# An antibody Fv at the surface of a sigma-70 region 4 domain

The target, from an Actinomadura RNA polymerase sigma factor 70 region 4 type 2 domain-containing protein: MGKHTGSLAPGLPGERARPAVVARAFQTLPSAHREILTETVFRDRSVNEAAATLGVPVDVVKVRVYHALRALNTALSAPHPMM

The starting Fv: VH: EVQLVESGGGLVQPGGSLRLSCAASGFFFWYRVMNWVRQAPGKGLEWVGEIRSKIDGETTHYAESVKGRFTISRDDSKNSLYLQMNSLKTEDTAVYYCARGPPMFGGRYLFNNKDYPWGQGTTVTVSS VL: DIVMTQTPLSLSVTPGQPASISCKSSQSLLHSDGKTYLNWVLQKPGQSPQRLIYEVSNRDSGVPDRFSGSGSGTDFTLKISRVEAEDVGVYYCMQNLTYWTFGQGTKLEIK

Computed backbone of the complex, before any changes:
Amino acid sequence: MGKHTGSLAPGLPGERARPAVVARAFQTLPSAHREILTETVFRDRSVNEAAATLGVPVDVVKVRVYHALRALNTALSAPHPMM
Amino acid sequence: EVQLVESGGGLVQPGGSLRLSCAASGFFFWYRVMNWVRQAPGKGLEWVGEIRSKIDGETTHYAESVKGRFTISRDDSKNSLYLQMNSLKTEDTAVYYCARGPPMFGGRYLFNNKDYPWGQGTTVTVSS
Amino acid sequence: DIVMTQTPLSLSVTPGQPASISCKSSQSLLHSDGKTYLNWVLQKPGQSPQRLIYEVSNRDSGVPDRFSGSGSGTDFTLKISRVEAEDVGVYYCMQNLTYWTFGQGTKLEIK
């Protein structure tokens, strides 16, 4: 019930991860992924704001966010080695 | 700086149609689950439905009271959320709010403790 | 279909006195992730709704510590230790375990 990766059937609730698990997964990411997620998710910057702050085109920001979110989702799905 | 602004409300006769819009700014709209909530005059809050991100298939879910009559859609290029209301009834008279849901990717809610901002609402009146 | 039932539906309080609102869900709001998906939302007069408390007892940023949430399973309580004039409005409990469902609301007024 609390484990699921990939797309859900229409109308079903999404999977949820514990905050501590998300925090540990986030810390395993490369610094570039952590940076883009910090700007876009934690600081709620728009695509245009993040592009200006990072000095890159909007399309580059979109690609980086997509790959960072994908990496985070993969890290959340990985087996937890121990407590 | 996160903003949600609803528009498109108005007066419409029973059986009519109306399309509401919600303009989003100040955040990455395209990976967010988005919701519509309504409030009839002098009544409580009622959830209308949700739409997921394009990456998660833009799937929708609706409250039983509106299923088959209302359609939620989104246009990520315009950071906009829509509610198409058909076959309107007098009981659909309400203030309609859009509300930002949690970030979702690959069927998983990410960063689930984030605020859920609400818009200012747009008024729909269904009256003969 | 998770039904949320609030009591009382109306509450009149002298400033500085405590207030308490009860919320019951038709089924457990405990998820297998160990979290309980019960929220409290306030709508002040003429304003849009705002979330006060998430996951039973966690205050959102900027919410005064005189607001506290408690409960488990199907029974939940919102308490205001000392009601102030700015606390007037309608309080809703809300579940977000399976989509969203709101209670009927509790109107808080000052005597």

All structures and outcomes here are computed, and none comes from an assay. Binder residues are labelled VH or VL and numbered sequentially along each chain, not by an antibody scheme.

The modelled site spans a target loop around G11 to R18, a helical face that includes V41, F42, V65, Y66, L69 and L72, and the acidic D44 nearby. VL meets the loop, CDR-H1 lies on the helices, and CDR-H3 reaches both. Each variant is built from and compared with the working design, the best one so far.

## CDR-L1 and the target loop

The first variant combines VL S32→I and VL D33→E. The serine grazes target R18, and the aspartate has a backbone hydrogen bond with it. The pair is predicted to be harmless but no improvement, so the working design stays as it is. VL I32 still only grazes target R18, while VL E33 trades the hydrogen bond for packing against target A17, R18 and P19, perhaps an even exchange.

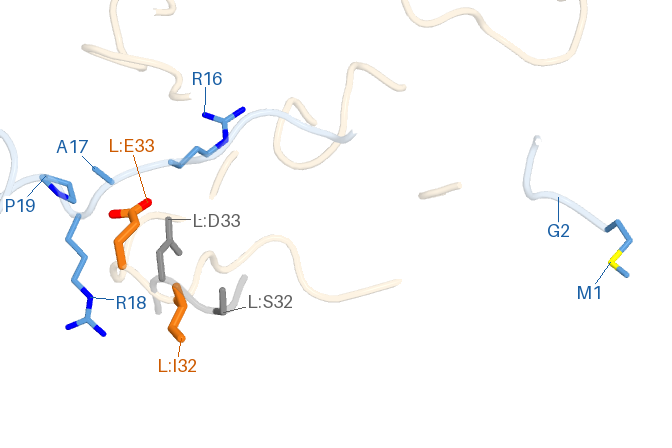
VL S32→I and D33→E near target A17, R18 and P19, with old side chains gray, new ones orange and target residues blue. Only one of the repeated predictions is pictured each time, with dashes for its possible hydrogen bonds; some don't hold up in repeat predictions, and the text doesn't count them.

## The heavy-chain loops and their surroundings

VH R52→K comes with VH R108→I. The first arginine hydrogen-bonds to the backbone of target L12. The second forms a salt bridge with target E15, lies against L76 and hydrogen-bonds to N73 and S77. This variant underperforms in silico and cannot be placed reliably on the target. Isoleucine offers none of those polar contacts, a plausible cost, though the lysine may also contribute.

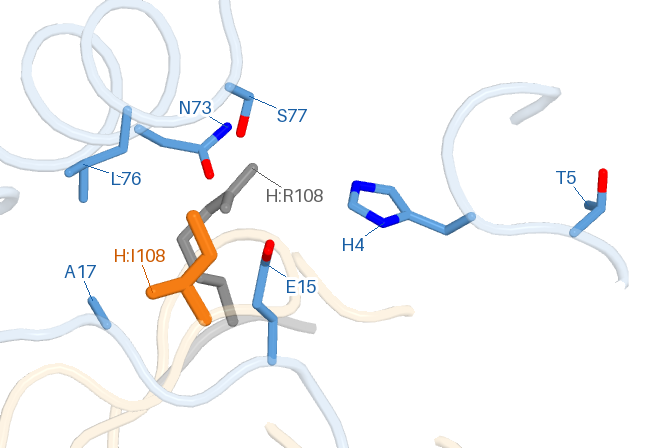
VH R108→I beside target E15, N73, L76 and S77.

VH F27→M changes a residue that brushes target D44, R45 and S46, and VH D56→Q one with no steady contact. Together they are predicted to destabilize the complex. No dependable pose emerges, and the sparse original contacts do not explain the result.

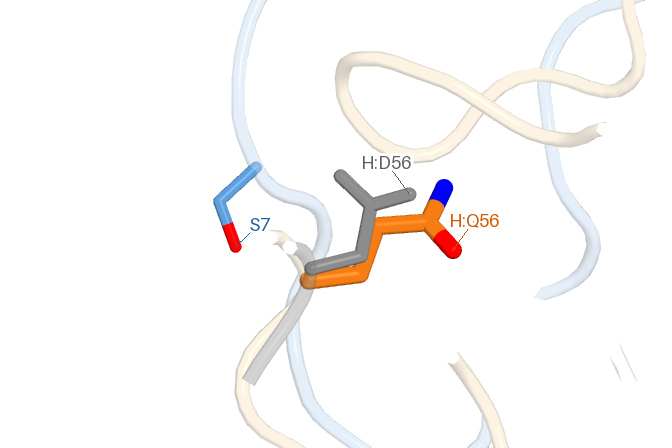
VH D56→Q near target S7, with the variant laid onto the earlier design's pose.

The next edits are VH T59→V and VH Y109→G. The threonine has no regular partner, whereas the tyrosine rests on target G14 and R16 and pairs its backbone with that of E15. A weaker binder is expected, with uncertain geometry. Glycine removes the ring and may loosen the backbone pairing, but its effect is not isolated.

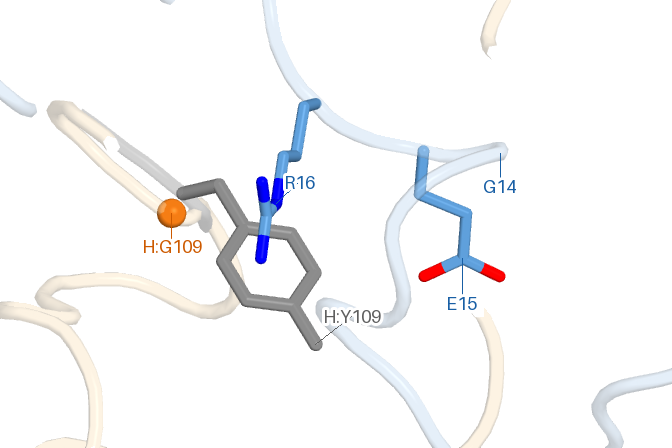
VH Y109→G alongside target G14, E15 and R16.

VH K114→E reverses the charge of a lysine that lightly touches target V41, F42 and D44. The edit is predicted to be very harmful. The new contacts cannot be trusted, but repulsion from target D44 is a reasonable inference, since charges interact without close packing.

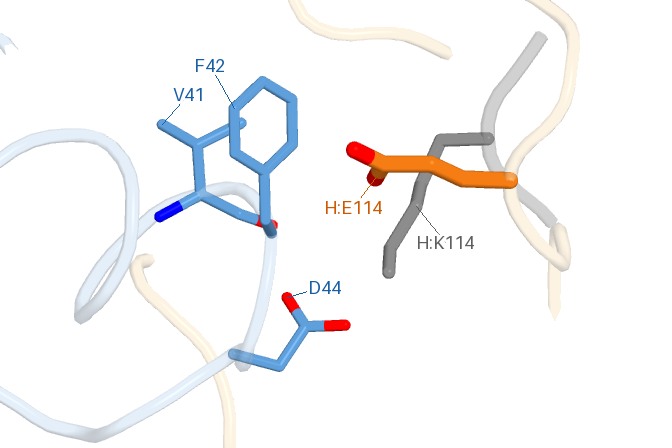
VH K114→E near target V41, F42 and D44, overlaid on the earlier design's pose.

VH N113→W is paired with VL Y99→E. The asparagine makes no lasting contact, while the tyrosine lies on target L12 and hydrogen-bonds to the backbone of G11 and L12. In silico, the variant underperforms, and its placement is unclear. Glutamate may be a poor substitute for a ring bearing a hydrogen-bond donor, or tryptophan may crowd CDR-H3.

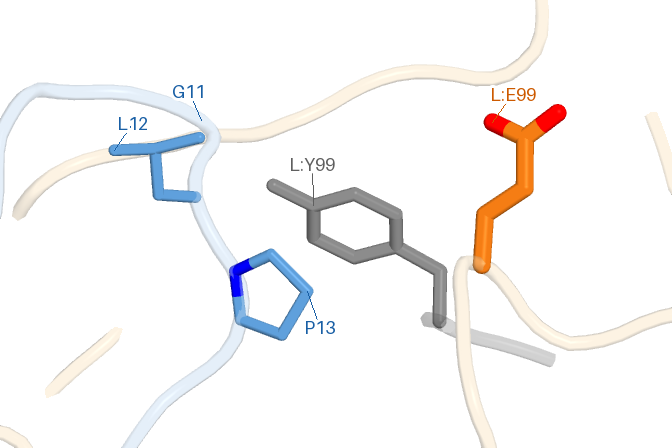
VL Y99→E by target G11, L12 and P13, superimposed on the earlier design's pose.

VH D56→S and VH R100→G replace an aspartate without a steady partner and an arginine salt-bridged to target D44. The combination is predicted to be harmful and yields no reliable pose. Loss of the salt bridge is a likely cause, although the serine cannot be cleared.

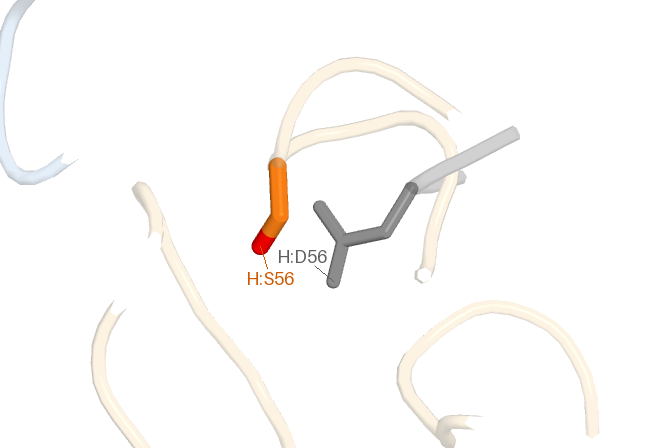
VH D56→S, with no target residue close enough to be drawn.

VH R108→S, made alone, alters the arginine that engages target E15, N73, L76 and S77. It is predicted to destabilize the complex, and the binding geometry is unresolved. Serine is short and neutral, so it probably cannot link the target's acidic loop residue to the helix as arginine does.

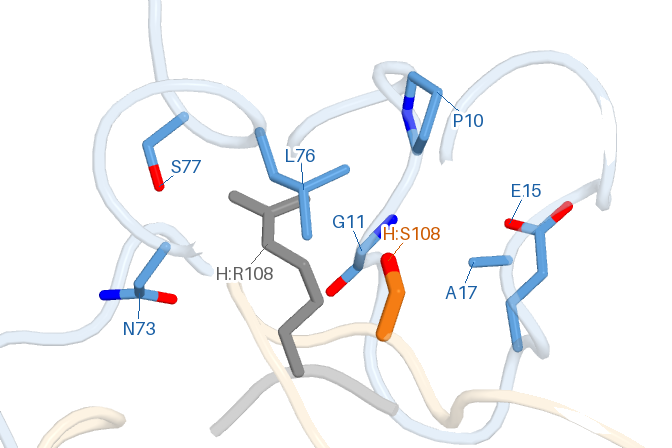
VH R108→S among target E15, N73, L76 and S77.

## Around CDR-L3 and CDR-H3

VL N96→D changes a residue that has a backbone hydrogen bond with target R16. This variant outperforms the starting Fv in silico and becomes the working design. The bond persists and others appear, from VL Y37 to target R16 and, through the backbone, between VL S32 and target R18. Aspartate adds negative charge with little change in shape, which may help settle this arginine-bearing stretch.

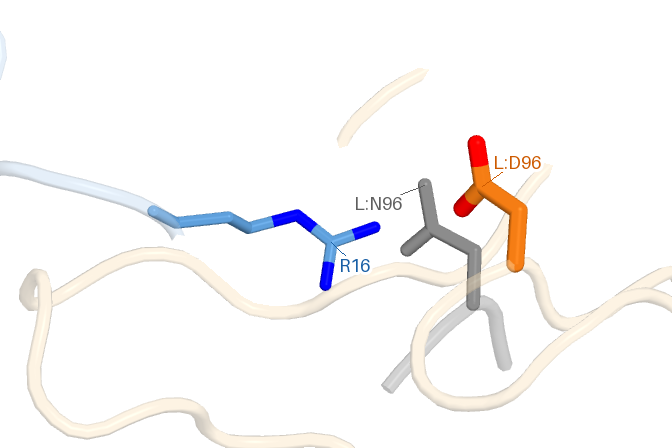
VL N96→D next to target R16.

In the working design, VH L110 rests against target L69, and VH K114 just reaches target D44. With VH L110→V and VH K114→Y, the Fv is expected to be a weaker binder, and no trustworthy pose is found. Shorter hydrophobic reach, loss of a positive charge near target D44, or both could be responsible.

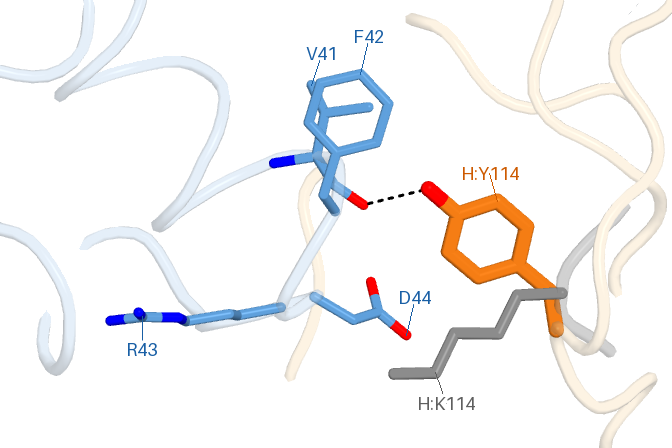
VH K114→Y near target V41, F42, R43 and D44.

VH G106→A and VH G107→L add side chains to adjacent glycines. The first skims target T5 and N73, and the second shares a backbone hydrogen bond with target E15. The edits are predicted to destabilize the complex severely, leaving its arrangement in doubt. This part of CDR-H3 may need glycine's small size or unusual backbone angles.

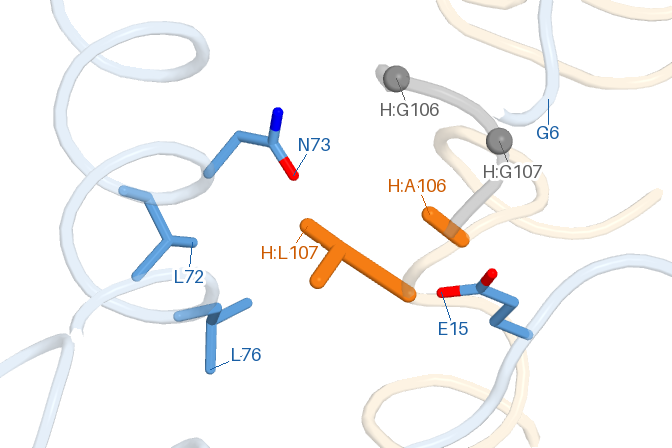
VH G106→A and G107→L near target E15, L72, N73 and L76, laid onto the earlier design's pose.

VH D56→Y accompanies VL Y99→N. The aspartate now grazes target S7, and the tyrosine hydrogen-bonds to the backbone of target G11 and L12. A much weaker binder is expected, without a dependable pose. Asparagine may fall short of the loop, though added bulk at VH 56 could matter too.

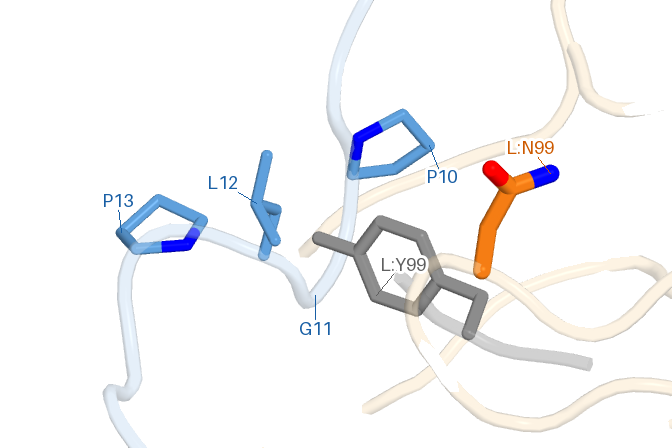
VL Y99→N facing target P10, G11, L12 and P13.

## The helical face and the adjoining loop

VH I55→V trims a side chain that lies on target Y66, and VH E58→L replaces one with no consistent contact. The pair is predicted to be helpful, and both edits are carried forward. VH V55 only brushes target S7 and Y66, and VH L58 still has no steady partner, but VH W30 gains packing on target L69. The local contacts do not explain the improvement, and neither edit can be credited alone.

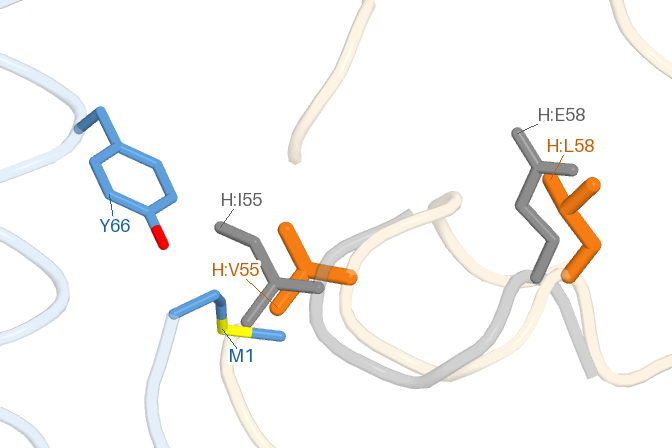
VH I55→V and E58→L with target M1 and Y66.

VH L110→V is now made by itself, at a leucine touching target L69 and L72. The variant underperforms by a wide margin in silico, and its contacts are uncertain. Valine is shorter and branches next to the backbone, so it may fit this hydrophobic patch poorly. The earlier variant containing it also lost ground, though less, with a second edit and a different background.

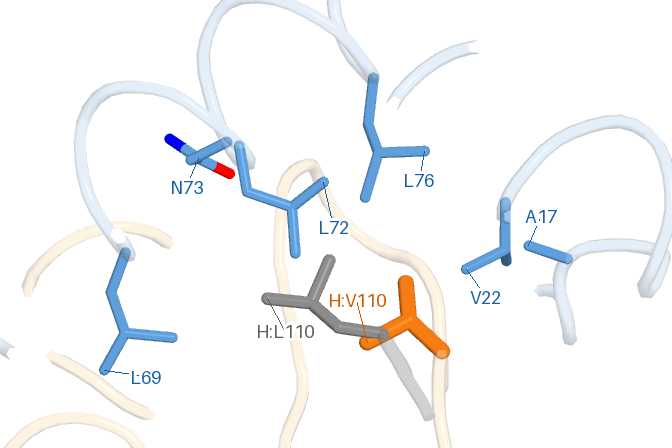
VH L110→V among target V22, L69, L72 and N73.

VH R108→K and VL Y99→W alter the arginine engaging target E15, N73, L76 and S77, and the tyrosine that bonds to the target's G11 and L12 backbone and rests on P13. These edits are predicted to be harmful. Lysine keeps the hydrogen bonds to target N73 and S77 but loses the salt bridge and packing. Tryptophan covers target G11 to P13 without hydrogen bonding. VH W30 also leaves target L69, and VL D33 and L97 lose contact with target R16. Preserving charge and aromaticity is apparently not enough for this pair.

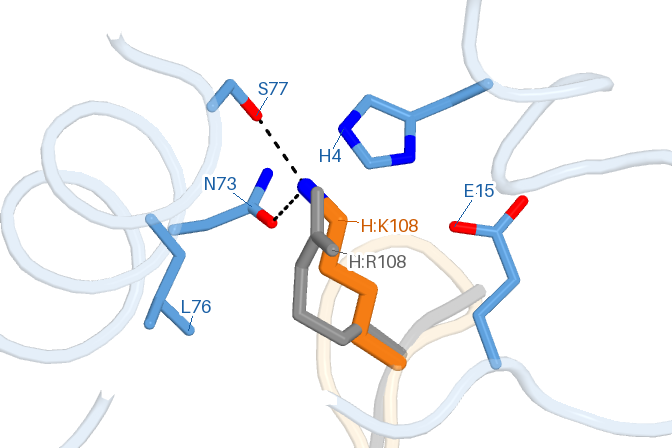
VH R108→K beside target E15, N73, L76 and S77.

VH F28→M comes with VH P103→V. The phenylalanine sits against target T40, S46, V47, V61 and V65, and the proline against target V41. The edits are predicted to stabilize the complex, and both enter the working design. VH M28 retains target T40 and V65, VH V103 retains target V41, and VH V2 now meets target D44. VH W30 shifts from target Y66 and L69 to V47 and K62, while VH Y31 loses target V41. The benefit may lie in this broader repacking, and the share of each edit is unknown.

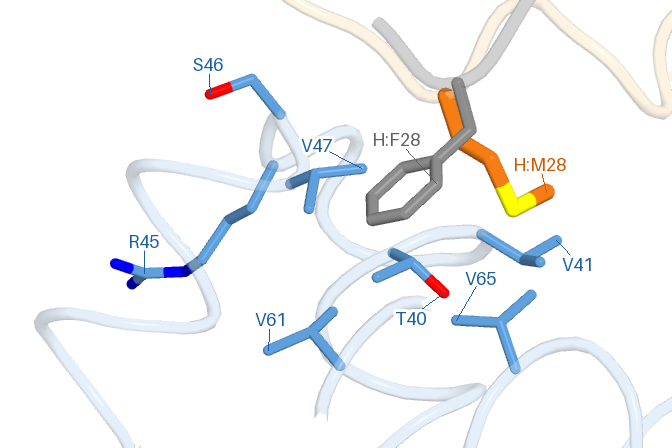
VH F28→M against target T40, S46, V47, V61 and V65.

VH R52→I replaces the arginine hydrogen-bonded to the backbone of target L12. The result is expected to be a weaker binder. Isoleucine makes no steady contact, VH T59 loses target P10, and VH W30 moves from target V47 and K62 to V65, Y66 and L69. Arginine's long reach and hydrogen-bond donors probably help hold the target loop.

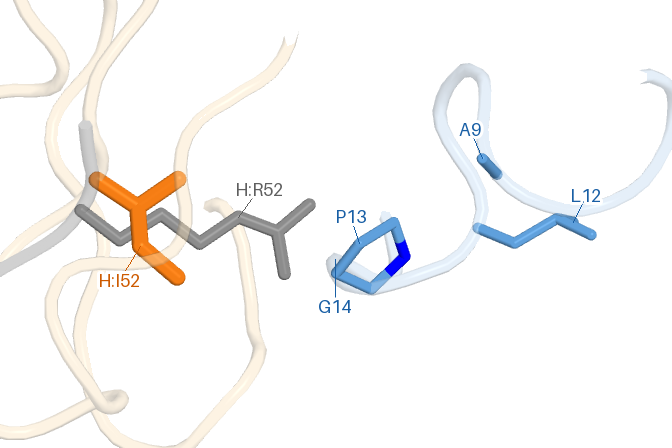
VH R52→I near target A9, L12, P13 and G14.

## The whole interface

The best design overall carries VH F28→M, I55→V, E58→L and P103→V with VL N96→D, and it far outperforms the starting Fv in silico.

Its sequence: VH: EVQLVESGGGLVQPGGSLRLSCAASGFMFWYRVMNWVRQAPGKGLEWVGEIRSKVDGLTTHYAESVKGRFTISRDDSKNSLYLQMNSLKTEDTAVYYCARGPVMFGGRYLFNNKDYPWGQGTTVTVSS VL: DIVMTQTPLSLSVTPGQPASISCKSSQSLLHSDGKTYLNWVLQKPGQSPQRLIYEVSNRDSGVPDRFSGSGSGTDFTLKISRVEAEDVGVYYCMQDLTYWTFGQGTKLEIK

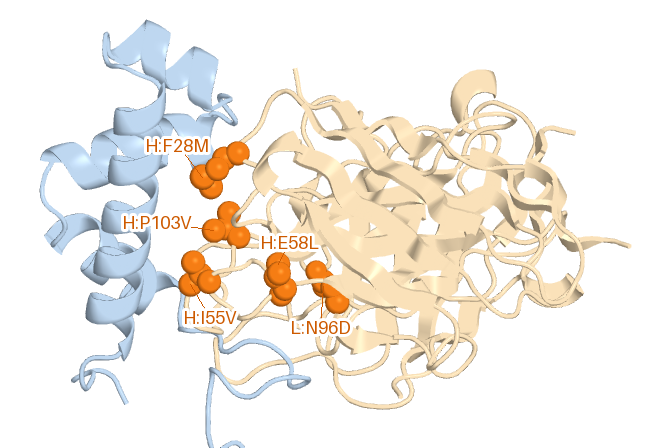
The final complex, with the target pale blue, the binder pale orange and side chains that differ from the start as orange spheres.

On the target's helical face, the predictions favor hydrophobic side chains with enough reach, most clearly leucine over valine at VH 110. VH W30, Y31, F105 and F111 also cover this face in the confidently modelled final complex, although none is varied. VH M28 with V103, and VH V55 with L58, are favored only as pairs.

Along the target loop, the predictions favor arginine at VH 52 and VH 108, and aspartate at VL 96 beside target R16. Paired edits give less direct support for keeping VH G106, G107 and Y109 around the backbone pairing with target E15, and the hydrogen-bonding VL Y99. Near target D44, positive charge appears preferred, supplied by VH R32, R100 and K114. The predictions argue against an acid at VH 114, shorter replacements for the contacting arginines, and added bulk at the VH G106 and G107 pair.